# DUF5678 domain-containing protein: a minibinder interface, residue by residue

## The site and its chemical problem

This site sets a binder two problems at once. One part is a strand whose backbone can pair with a strand from the binder, but whose side chains alternate between acidic and greasy. The other is a helix face where oily residues sit among amides and an acid. A good partner has to satisfy the polar groups without giving up the greasy contact beside them.

The target is a DUF5678 domain-containing protein from Chloroflexota, and the binder is a 93-residue minibinder. The structures and binding effects described here are all computed, not measured, and whether any of these designs really binds is unknown.

Target sequence: MDVIVLRSDLRETLKKDAEQEARSVNDLVNEAVEHYLRERQQAKLDTEIAAYEAMHDELRQKYLGEWVAVHDQKLVEHDSDGLALYRRVRARFGRISVLIRQVTEESVEEVWIRTPSTGKIAP

Starting binder sequence: GISRYLSKYSPKAIKRGFKILKKQGMSMKVEAYVIVDLEDKKVVIDILRYIAENYGLNFKVKNYGNRLKIWLIFEGMSEEENIKRLRKILKSQ

This is the structural model for those sequences.
């Protein structure tokens, strides 16, 4: 069984907060770790998206309509079948965030979602 | 046409969409990022349309395959008002 040890100053602060909020220290720690991991996933995604956009001219010429996987700012796999690529990438990289997307004519695929009944709100 | 406003979304899909948005910790900032499985992407898009139709919020979505970036659009109201509305909607669900 692996044990994770918190510094005593962090543990003391969390005990005080948990008591004030009527929560367990474990709940606070789990919440903080989930937040950290989510932030890290988003940051990695931003990096891979920027890399895709920087490579887009080349990808469009070679792989238009195919799906690509971008990891560590590099094209690591491609496939005409997006689900096949997704499964293979998950098996190879596990929990590591990898950008998987279809190569399109435009480097960015964008849609606006507006309520049609609010003509006062500009598109 | 008029069918764009109709309740074409099942209650089950609406509940699932809100669950996904809550789980991803949608940011209070102008920009929000949602990490979704490829199978969940349509449900997320549908819930954003539902919110726009029923609560008057607007979104811009960039589709990156297995990831979406979602922006709250401040058309005719302040960033604070838009974020406050979204937080209230999510809290009520």
């Amino acid at each position: 069984m692996d044990v994770i040890v918190l510094r005593s100053d962090l543990r003391e602060t969390l005990k005080k907060d948990a008591e004030q909020e009527a929560r367990s220290v474990n709940d606070l720690v789990n919440e903080a770790v989930e937040h950290y991991l989510r932030e890290r996933q988003q940051a990695k995604l931003d990096t891979e998206i920027a890399a895709y956009e920087a490579m887009h001219d080349e990808l469009r010429q070679k792989y238009l309509g195919e799906w690509v996987a971008v990891h560590d700012q590099k094209l690591v796999e491609h496939d005409s079948d997006g689900l096949a690529l997704y499964r293979r990438v998950r098996a190879r990289f596990g929990r590591i965030s990898v950008l998987i997307r279809q190569v399109t004519e435009e480097s960015v695929e964008e849609v606006w979602i507006r309520t049609p009944s609010t003509g006062k709100i500009a598109p | 046409g008029i069918s764009r406003y109709l309740s074409k979304y099942s209650p089950k899909a609406i509940k699932r969409g809100f669950k996904i948005l809550k789980k991803q910790g949608m940011s209070m900032k102008v920009e929000a990022y949602v990490i979704v499985d490829l199978e969940d992407k349509k449900v997320v898009i549908d819930i954003l349309r539902y919110i726009a139709e029923n609560y008057g919020l607007n979104f811009k979505v960039k589709n990156y395959g297995n990831r979406l970036k979602i922006w709250l659009i401040f058309e005719g109201m302040s960033e604070e008002e838009n974020i406050k509305r979204l937080r209230k909607i999510l809290k009520s669900q």

On the target, the pairing strand runs through E109, E110, V111, W112, I113 and R114, and the helix face presents Q41, Q42, L45, D46 and I49. A third patch, V98 to R101, lies near Y86. In the starting design, binder strand 2 (residues 58 to 63) lines up along the pairing strand, binder strands 1 and 3 face the helix, and binder N66 reaches the third patch. The starting design is the first baseline.

## Strand 2 and the helix beside it

The first variant carries two mutations in strand 2, N58->S and V61->I. It is likely a looser binder than the baseline, by prediction, so the baseline stays. In the baseline, N58 rests on the target's R114, while V61 pairs backbone to backbone with V111 and touches its side chain. Neither replacement is placed reliably enough to read its contacts. Isoleucine's extra bulk may crowd the pairing at V111, but the two mutations are not separated.

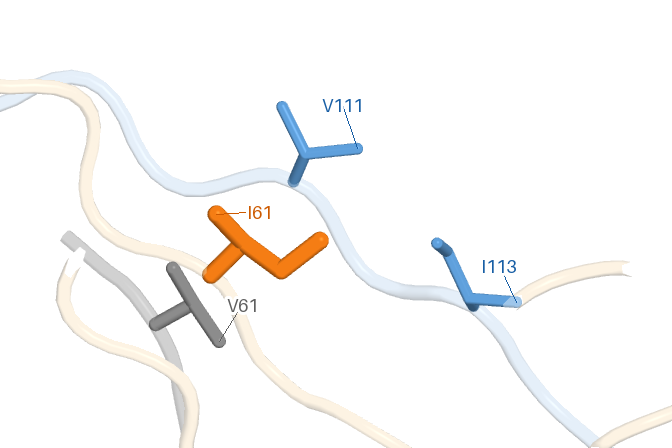
Close-up of V61->I near target residues V111 and I113, with the old side chain in gray, the new one in orange and the target in blue. Each close-up shows one of several predicted models, with close polar atoms joined by dashes; only those that persist from model to model count as bonds in the text.

The next variant is N63->Q, at the far end of the same strand. On the predictions, I'd call it a loser for binding the target, and it is not kept. N63 pairs through its backbone with the target's E109; the position of Q63 is too uncertain to say what replaces that. Glutamine carries the same amide on a longer chain, so the added length is the likelier problem.

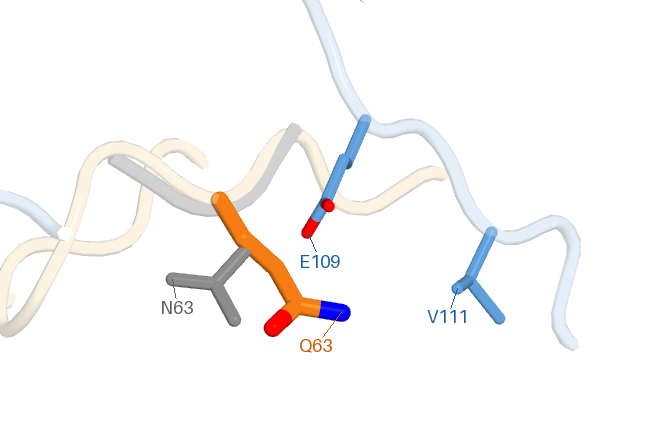
Close-up of N63->Q near target residues E109 and V111.

F59->N changes the middle of the strand. The predicted binding call against the target is no change, and the baseline remains as it was. F59 pairs backbone to backbone with I113 and lies against its side chain. N59 does both as well, and binder A52 now touches I113 too. That added contact may make up for the smaller, more polar side chain.

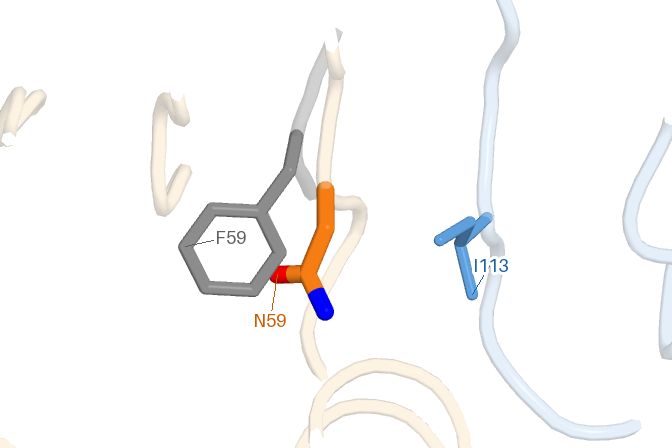
Close-up of F59->N near target residue I113.

A52->G sits on helix 2, next to the strand. This variant is expected to bind less tightly than the baseline, which is retained. The backbone of A52 hydrogen-bonds to the target's T115, and with glycine the model no longer places this residue with confidence. Glycine makes a helix more flexible, which may blur a contact that depends on the backbone.

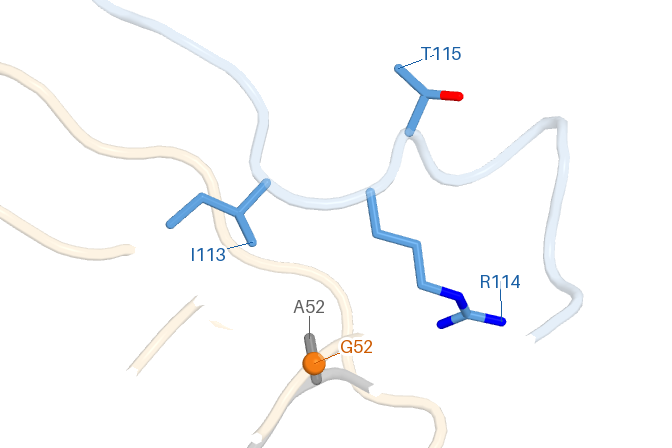
Close-up of A52->G near target residues I113, R114 and T115.

F59->Y returns to the middle of strand 2. I'd call it a loser for binding the target, again as a prediction, and the baseline does not move. The phenylalanine's pairing and greasy contact with I113 give way to a tyrosine whose placement is unclear. Polarity alone is a poor explanation, since asparagine holds level here; the extra length of the hydroxyl at the tip of the ring may matter more.

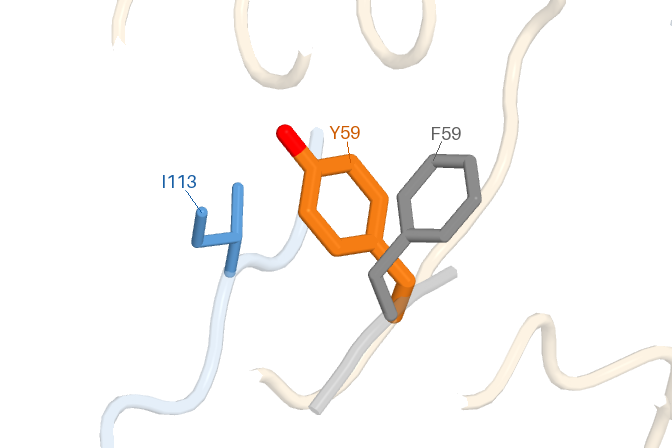
Close-up of F59->Y near target residue I113.

## Strand 3 against the target helix

R67->Y lies on strand 3, facing the target's helix. The predicted binding call is a gain, and a large one, so Y67 enters the baseline. R67 touches only L45. Y67 spreads over Q42, L45 and I49. A broad aromatic ring probably suits this mix of amide and greasy surface better than a charged chain that has no acid among its contacts.

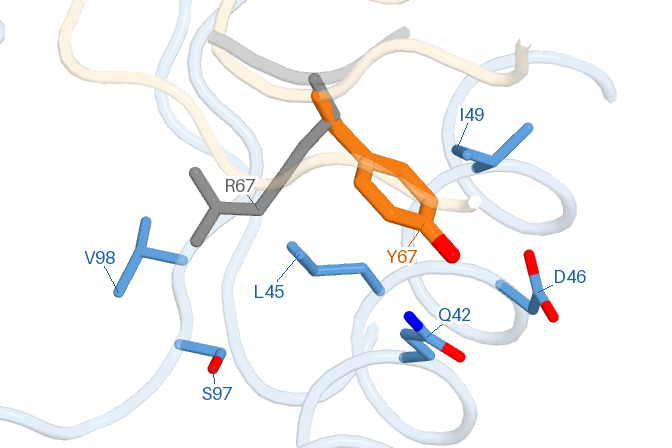
Close-up of R67->Y near target residues Q42, L45, D46, I49, S97 and V98.

## The loops on either side of strand 2

G56->D is in the loop leading into strand 2. The variant is likely a much looser binder than the baseline, according to the model, and G56 is kept. The glycine only grazes the target's T115, and the aspartate makes no lasting contact at all. Around it, F59 comes away from I113 and binder E75 loses its salt bridge with R114. Binder I45 and V61 reach I113 instead, and the side chain of N63 hydrogen-bonds to E109. The aspartate's added size and charge may disturb a spot where glycine takes up almost no room.

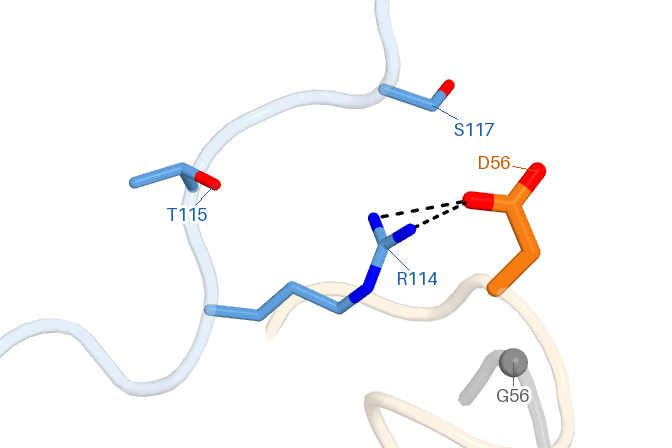
Close-up of G56->D near target residues R114, T115 and S117.

The loop at the other end takes two mutations together, G65->F and N66->M. I'd call the pair a clear loser for binding the target, by a wide predicted margin, and the baseline is unchanged. G65 lies at the margin of I100 and R101. N66 does much more: its side chain hydrogen-bonds to the backbone of V98 and I100, its own backbone pairs with I100, and it lies against L99 and I100. Neither new residue has a dependable position. Methionine cannot replace the amide's hydrogen bonds, which may be part of the cost, though the share due to F65 is unknown.

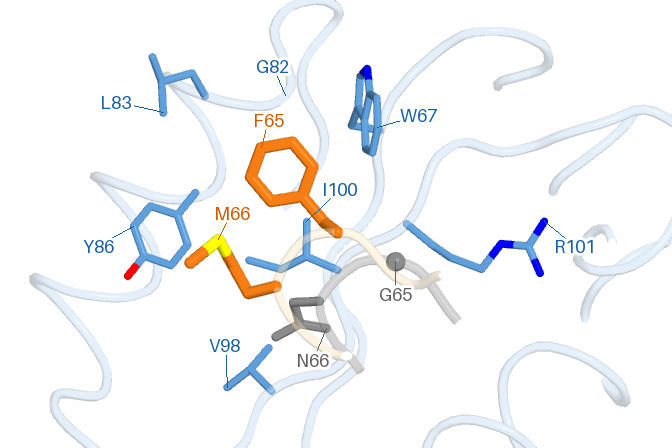
Close-up of G65->F and N66->M near target residues W67, G82, L83, Y86, V98, I100 and R101.

## Strand 1 at the helix

Y33->K is on strand 1, over the same target helix as Y67. The predicted binding call is a gain, and K33 joins Y67 in the baseline. Y33 hydrogen-bonds to Q42 through its backbone and rests on that residue. K33 keeps both contacts and adds a salt bridge with the target's D46, while binder I35 also reaches Q42. The new pairing of opposite charges is the likely reason.

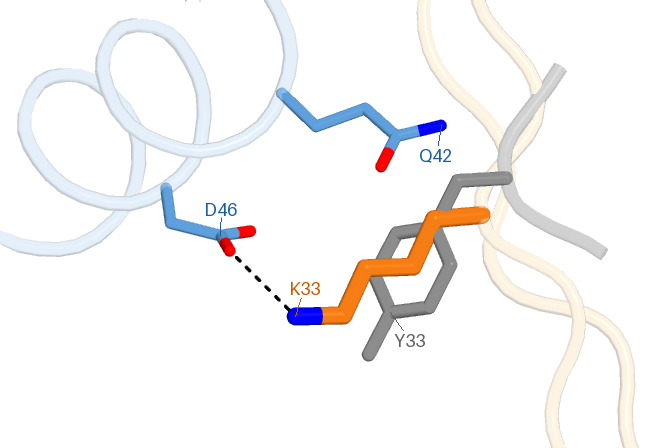
Close-up of Y33->K near target residues Q42 and D46.

## Two asparagines, and a loop away from the target

N58->M and N66->L are made together, one at the start of strand 2 and one just past its end. The variant is predicted to bind more loosely than the baseline, so both asparagines stay. M58 still rests on R114 but gives up the side-chain hydrogen bond that N58 makes to the backbone of T115. L66 keeps its backbone pairing with I100 and gains contact with Y86, but its side chain no longer hydrogen-bonds to the backbone of V98 and I100. Nearby, binder D37 lets go of Y86, and L38 trades W67 for L83. The lost amide hydrogen bonds are a plausible cause, without showing which mutation costs more.

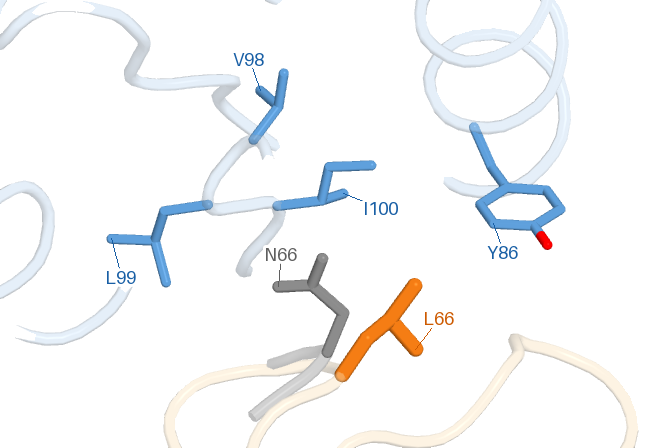
Close-up of N66->L near target residues Y86, V98, L99 and I100.

M26->K falls in a loop that makes no steady contact with the target. I'd still call it a loser for binding the target, on the predictions, and M26 remains. The lysine makes no steady contact either, so the contacts do not explain the result.

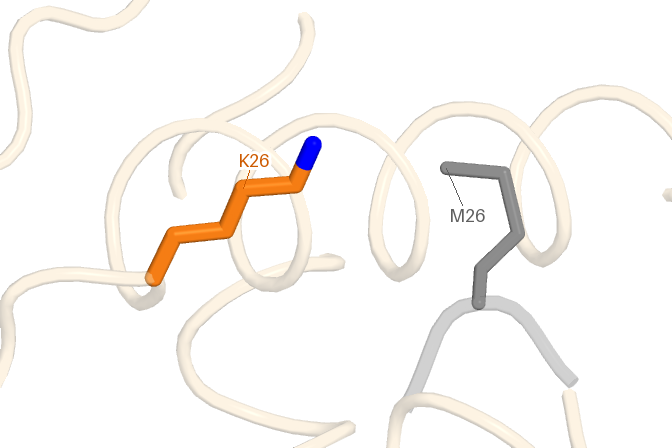
Close-up of M26->K with the old binder laid onto the new pose, where no target residue is close enough to be drawn.

## Where strand 2 begins

The next variant combines L57->F, just before strand 2, with K60->Y within it. The predicted binding call is a gain, and both mutations enter the baseline. L57 hardly meets I113 and T115, whereas F57 pairs backbone to backbone with T115. K60 lies along E110 and W112; Y60 stays there and adds a hydrogen bond to E110. Some contacts are lost: N58 with R114, K62 with E110, and binder I73 with W112. The two new hydrogen bonds may outweigh them, but this variant cannot divide the credit.

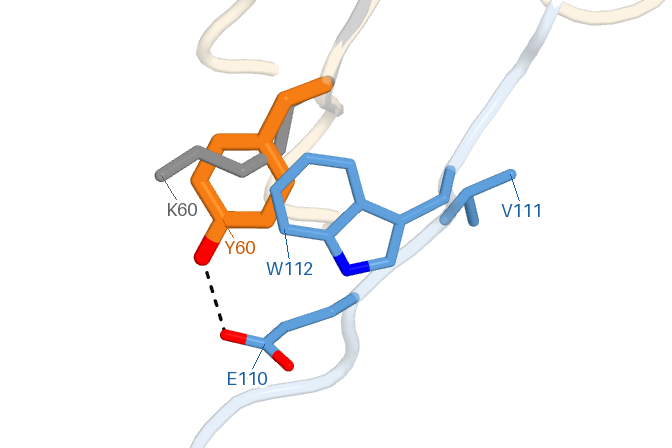
Close-up of K60->Y near target residues E110, V111 and W112.

N58->D tests the first residue of the strand by itself. This variant is likely a looser binder than the baseline, by computation, and N58 stays. The contacts do not explain why. D58 keeps the side-chain hydrogen bond to the backbone of T115, adds another to T115 itself, and touches R114.

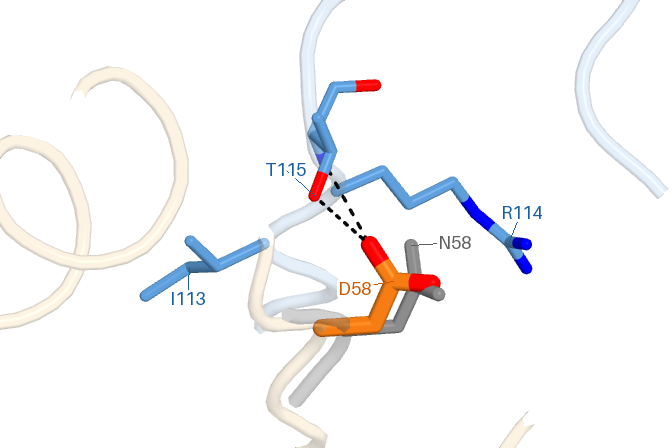
Close-up of N58->D near target residues I113, R114 and T115.

F57->L reverses one half of the earlier pair while Y60 stays. I'd call it a loser for binding the target, as a prediction, and F57 is kept. The backbone pairing with T115 disappears, leaving L57 at its edge. That happens even as binder K23 forms a salt bridge with E34, E75 forms one with R114, and N58 touches R114 again. The larger aromatic side chain may help hold this loop where its backbone can pair.

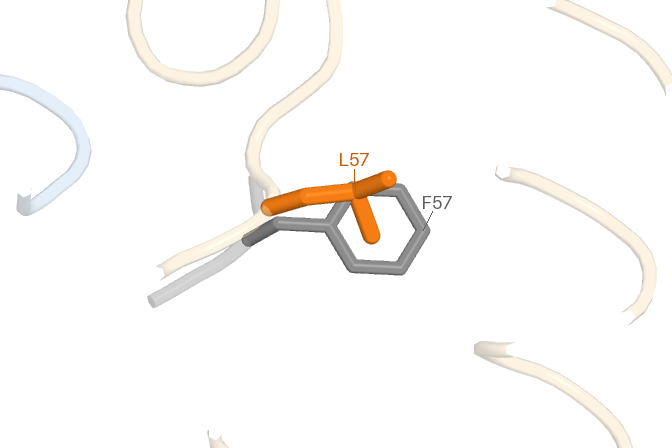
Close-up of F57->L, where no target residue is close enough to be drawn.

K62->Y sits further along the strand. The predicted binding call is a loss, and the baseline keeps its lysine. K62 rests on V108; Y62 does too and also touches E110. I73 regains W112 and E75 pairs with R114, so the listed contacts do not account for the loss. One possibility is that lysine's positive charge is useful near the acidic E109 and E110.

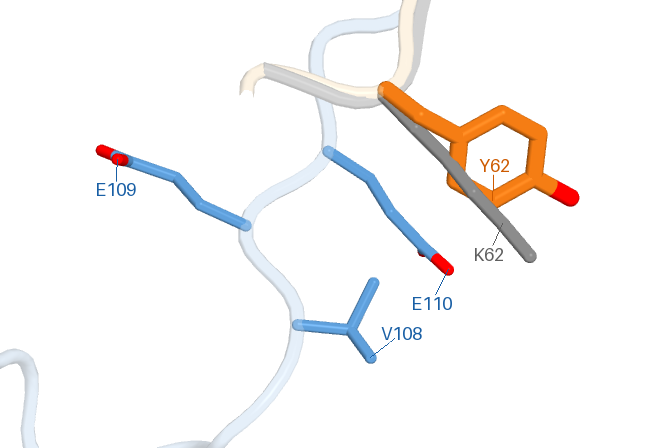
Close-up of K62->Y near target residues V108, E109 and E110.

F57->Q puts a polar side chain in the loop before the strand. It is expected to bind less tightly than the baseline, and F57 holds its place. As with leucine, the backbone pairing with T115 is gone and only marginal contact remains, although K23 again reaches E34. Glutamine also lacks the aromatic bulk that may steady the loop.

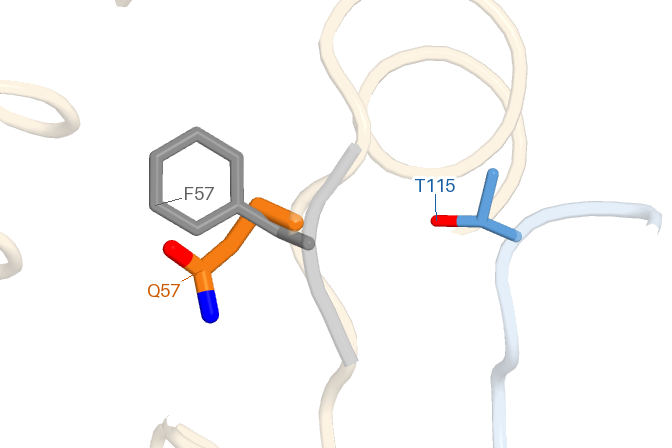
Close-up of F57->Q near target residue T115.

F59->Y is tried again, now on the improved baseline. I'd call it a loser for binding the target here too, by prediction, and F59 stays. This time Y59 keeps both its pairing and its contact with I113, but neighboring F57 loses its backbone bond to T115. The longer side chain may shift the start of the strand slightly.

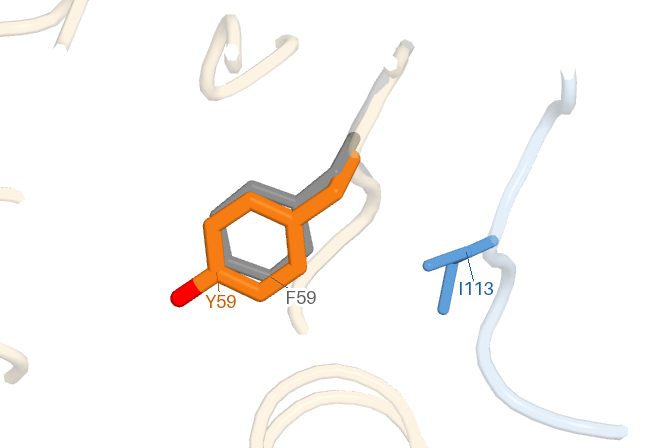
Close-up of F59->Y near target residue I113.

## Residues outside the contact surface

S27->H and K91->E are made together, in a loop and on helix 3. The predicted binding call is a loss, and the baseline stands. None of the four residues involved makes steady contact with the target. The one recorded change is that binder K23 comes close to the target's R38, where two positive charges would repel. That may contribute, but the mutations are not separated.

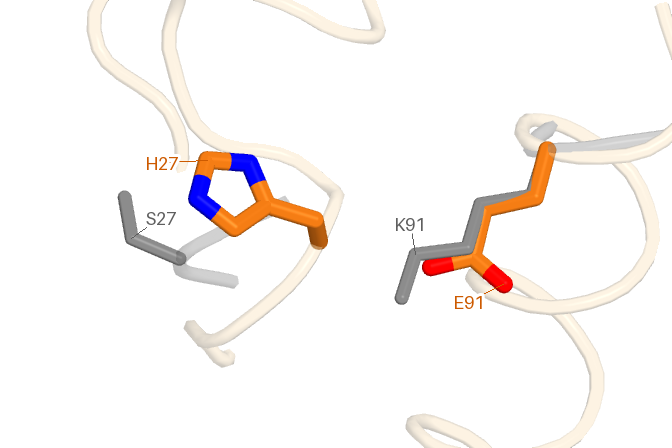
Close-up of S27->H and K91->E with the old binder laid onto the new pose, where no target residue is close enough to be drawn.

## The best design and what this target wants

The best design carries R67->Y, Y33->K, L57->F and K60->Y, and is predicted to bind far better than the starting design.

Final binder sequence: GISRYLSKYSPKAIKRGFKILKKQGMSMKVEAKVIVDLEDKKVVIDILRYIAENYGFNFYVKNYGNYLKIWLIFEGMSEEENIKRLRKILKSQ

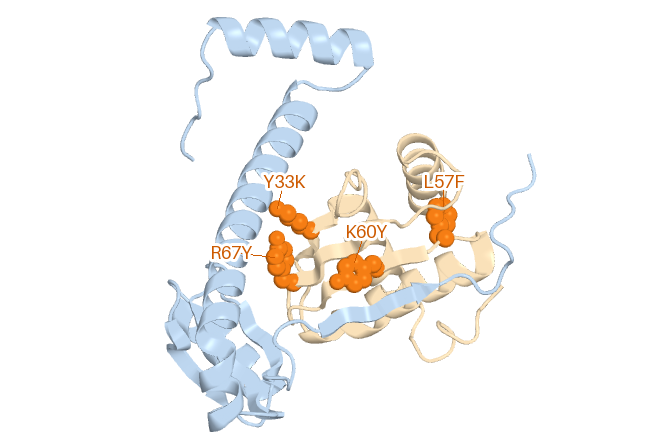
The whole final complex, with the target in pale blue, the binder in pale orange and the side chains that differ from the start as orange spheres.

Against the target's helix, the predictions favor a broad aromatic at position 67, lying over Q42, L45 and I49, and a positive charge at 33 to meet D46. Each of these mutations is tested alone, so these are the clearest lessons.

Along the pairing strand, they favor side chains that leave the backbone pairing intact. Position 59 accepts phenylalanine or, in the starting design, asparagine, but tyrosine loses both times. Position 63 prefers asparagine to the longer glutamine, and 62 prefers lysine to tyrosine. Phenylalanine at 57 is favored over leucine and glutamine once Y60 is present. Y60 offers E110 a hydrogen bond, but its own share of the gain is untested. Valine at 61 looks sensible, though its only replacement came with a second mutation.

Asparagine is the safest choice at 58: aspartate alone is predicted to be worse, and serine and methionine fail in pairs. At 66, an amide that can bond to the backbone of V98 and I100 looks valuable, again judged only from pairs. Alanine at 52 and glycine at 56 are best left alone, since flexibility at the first and an added acidic side chain at the second are both predicted to cost binding. The results at 26, and at 27 with 91, also advise caution away from the contact surface, where a change can be predicted to hurt without a clear reason.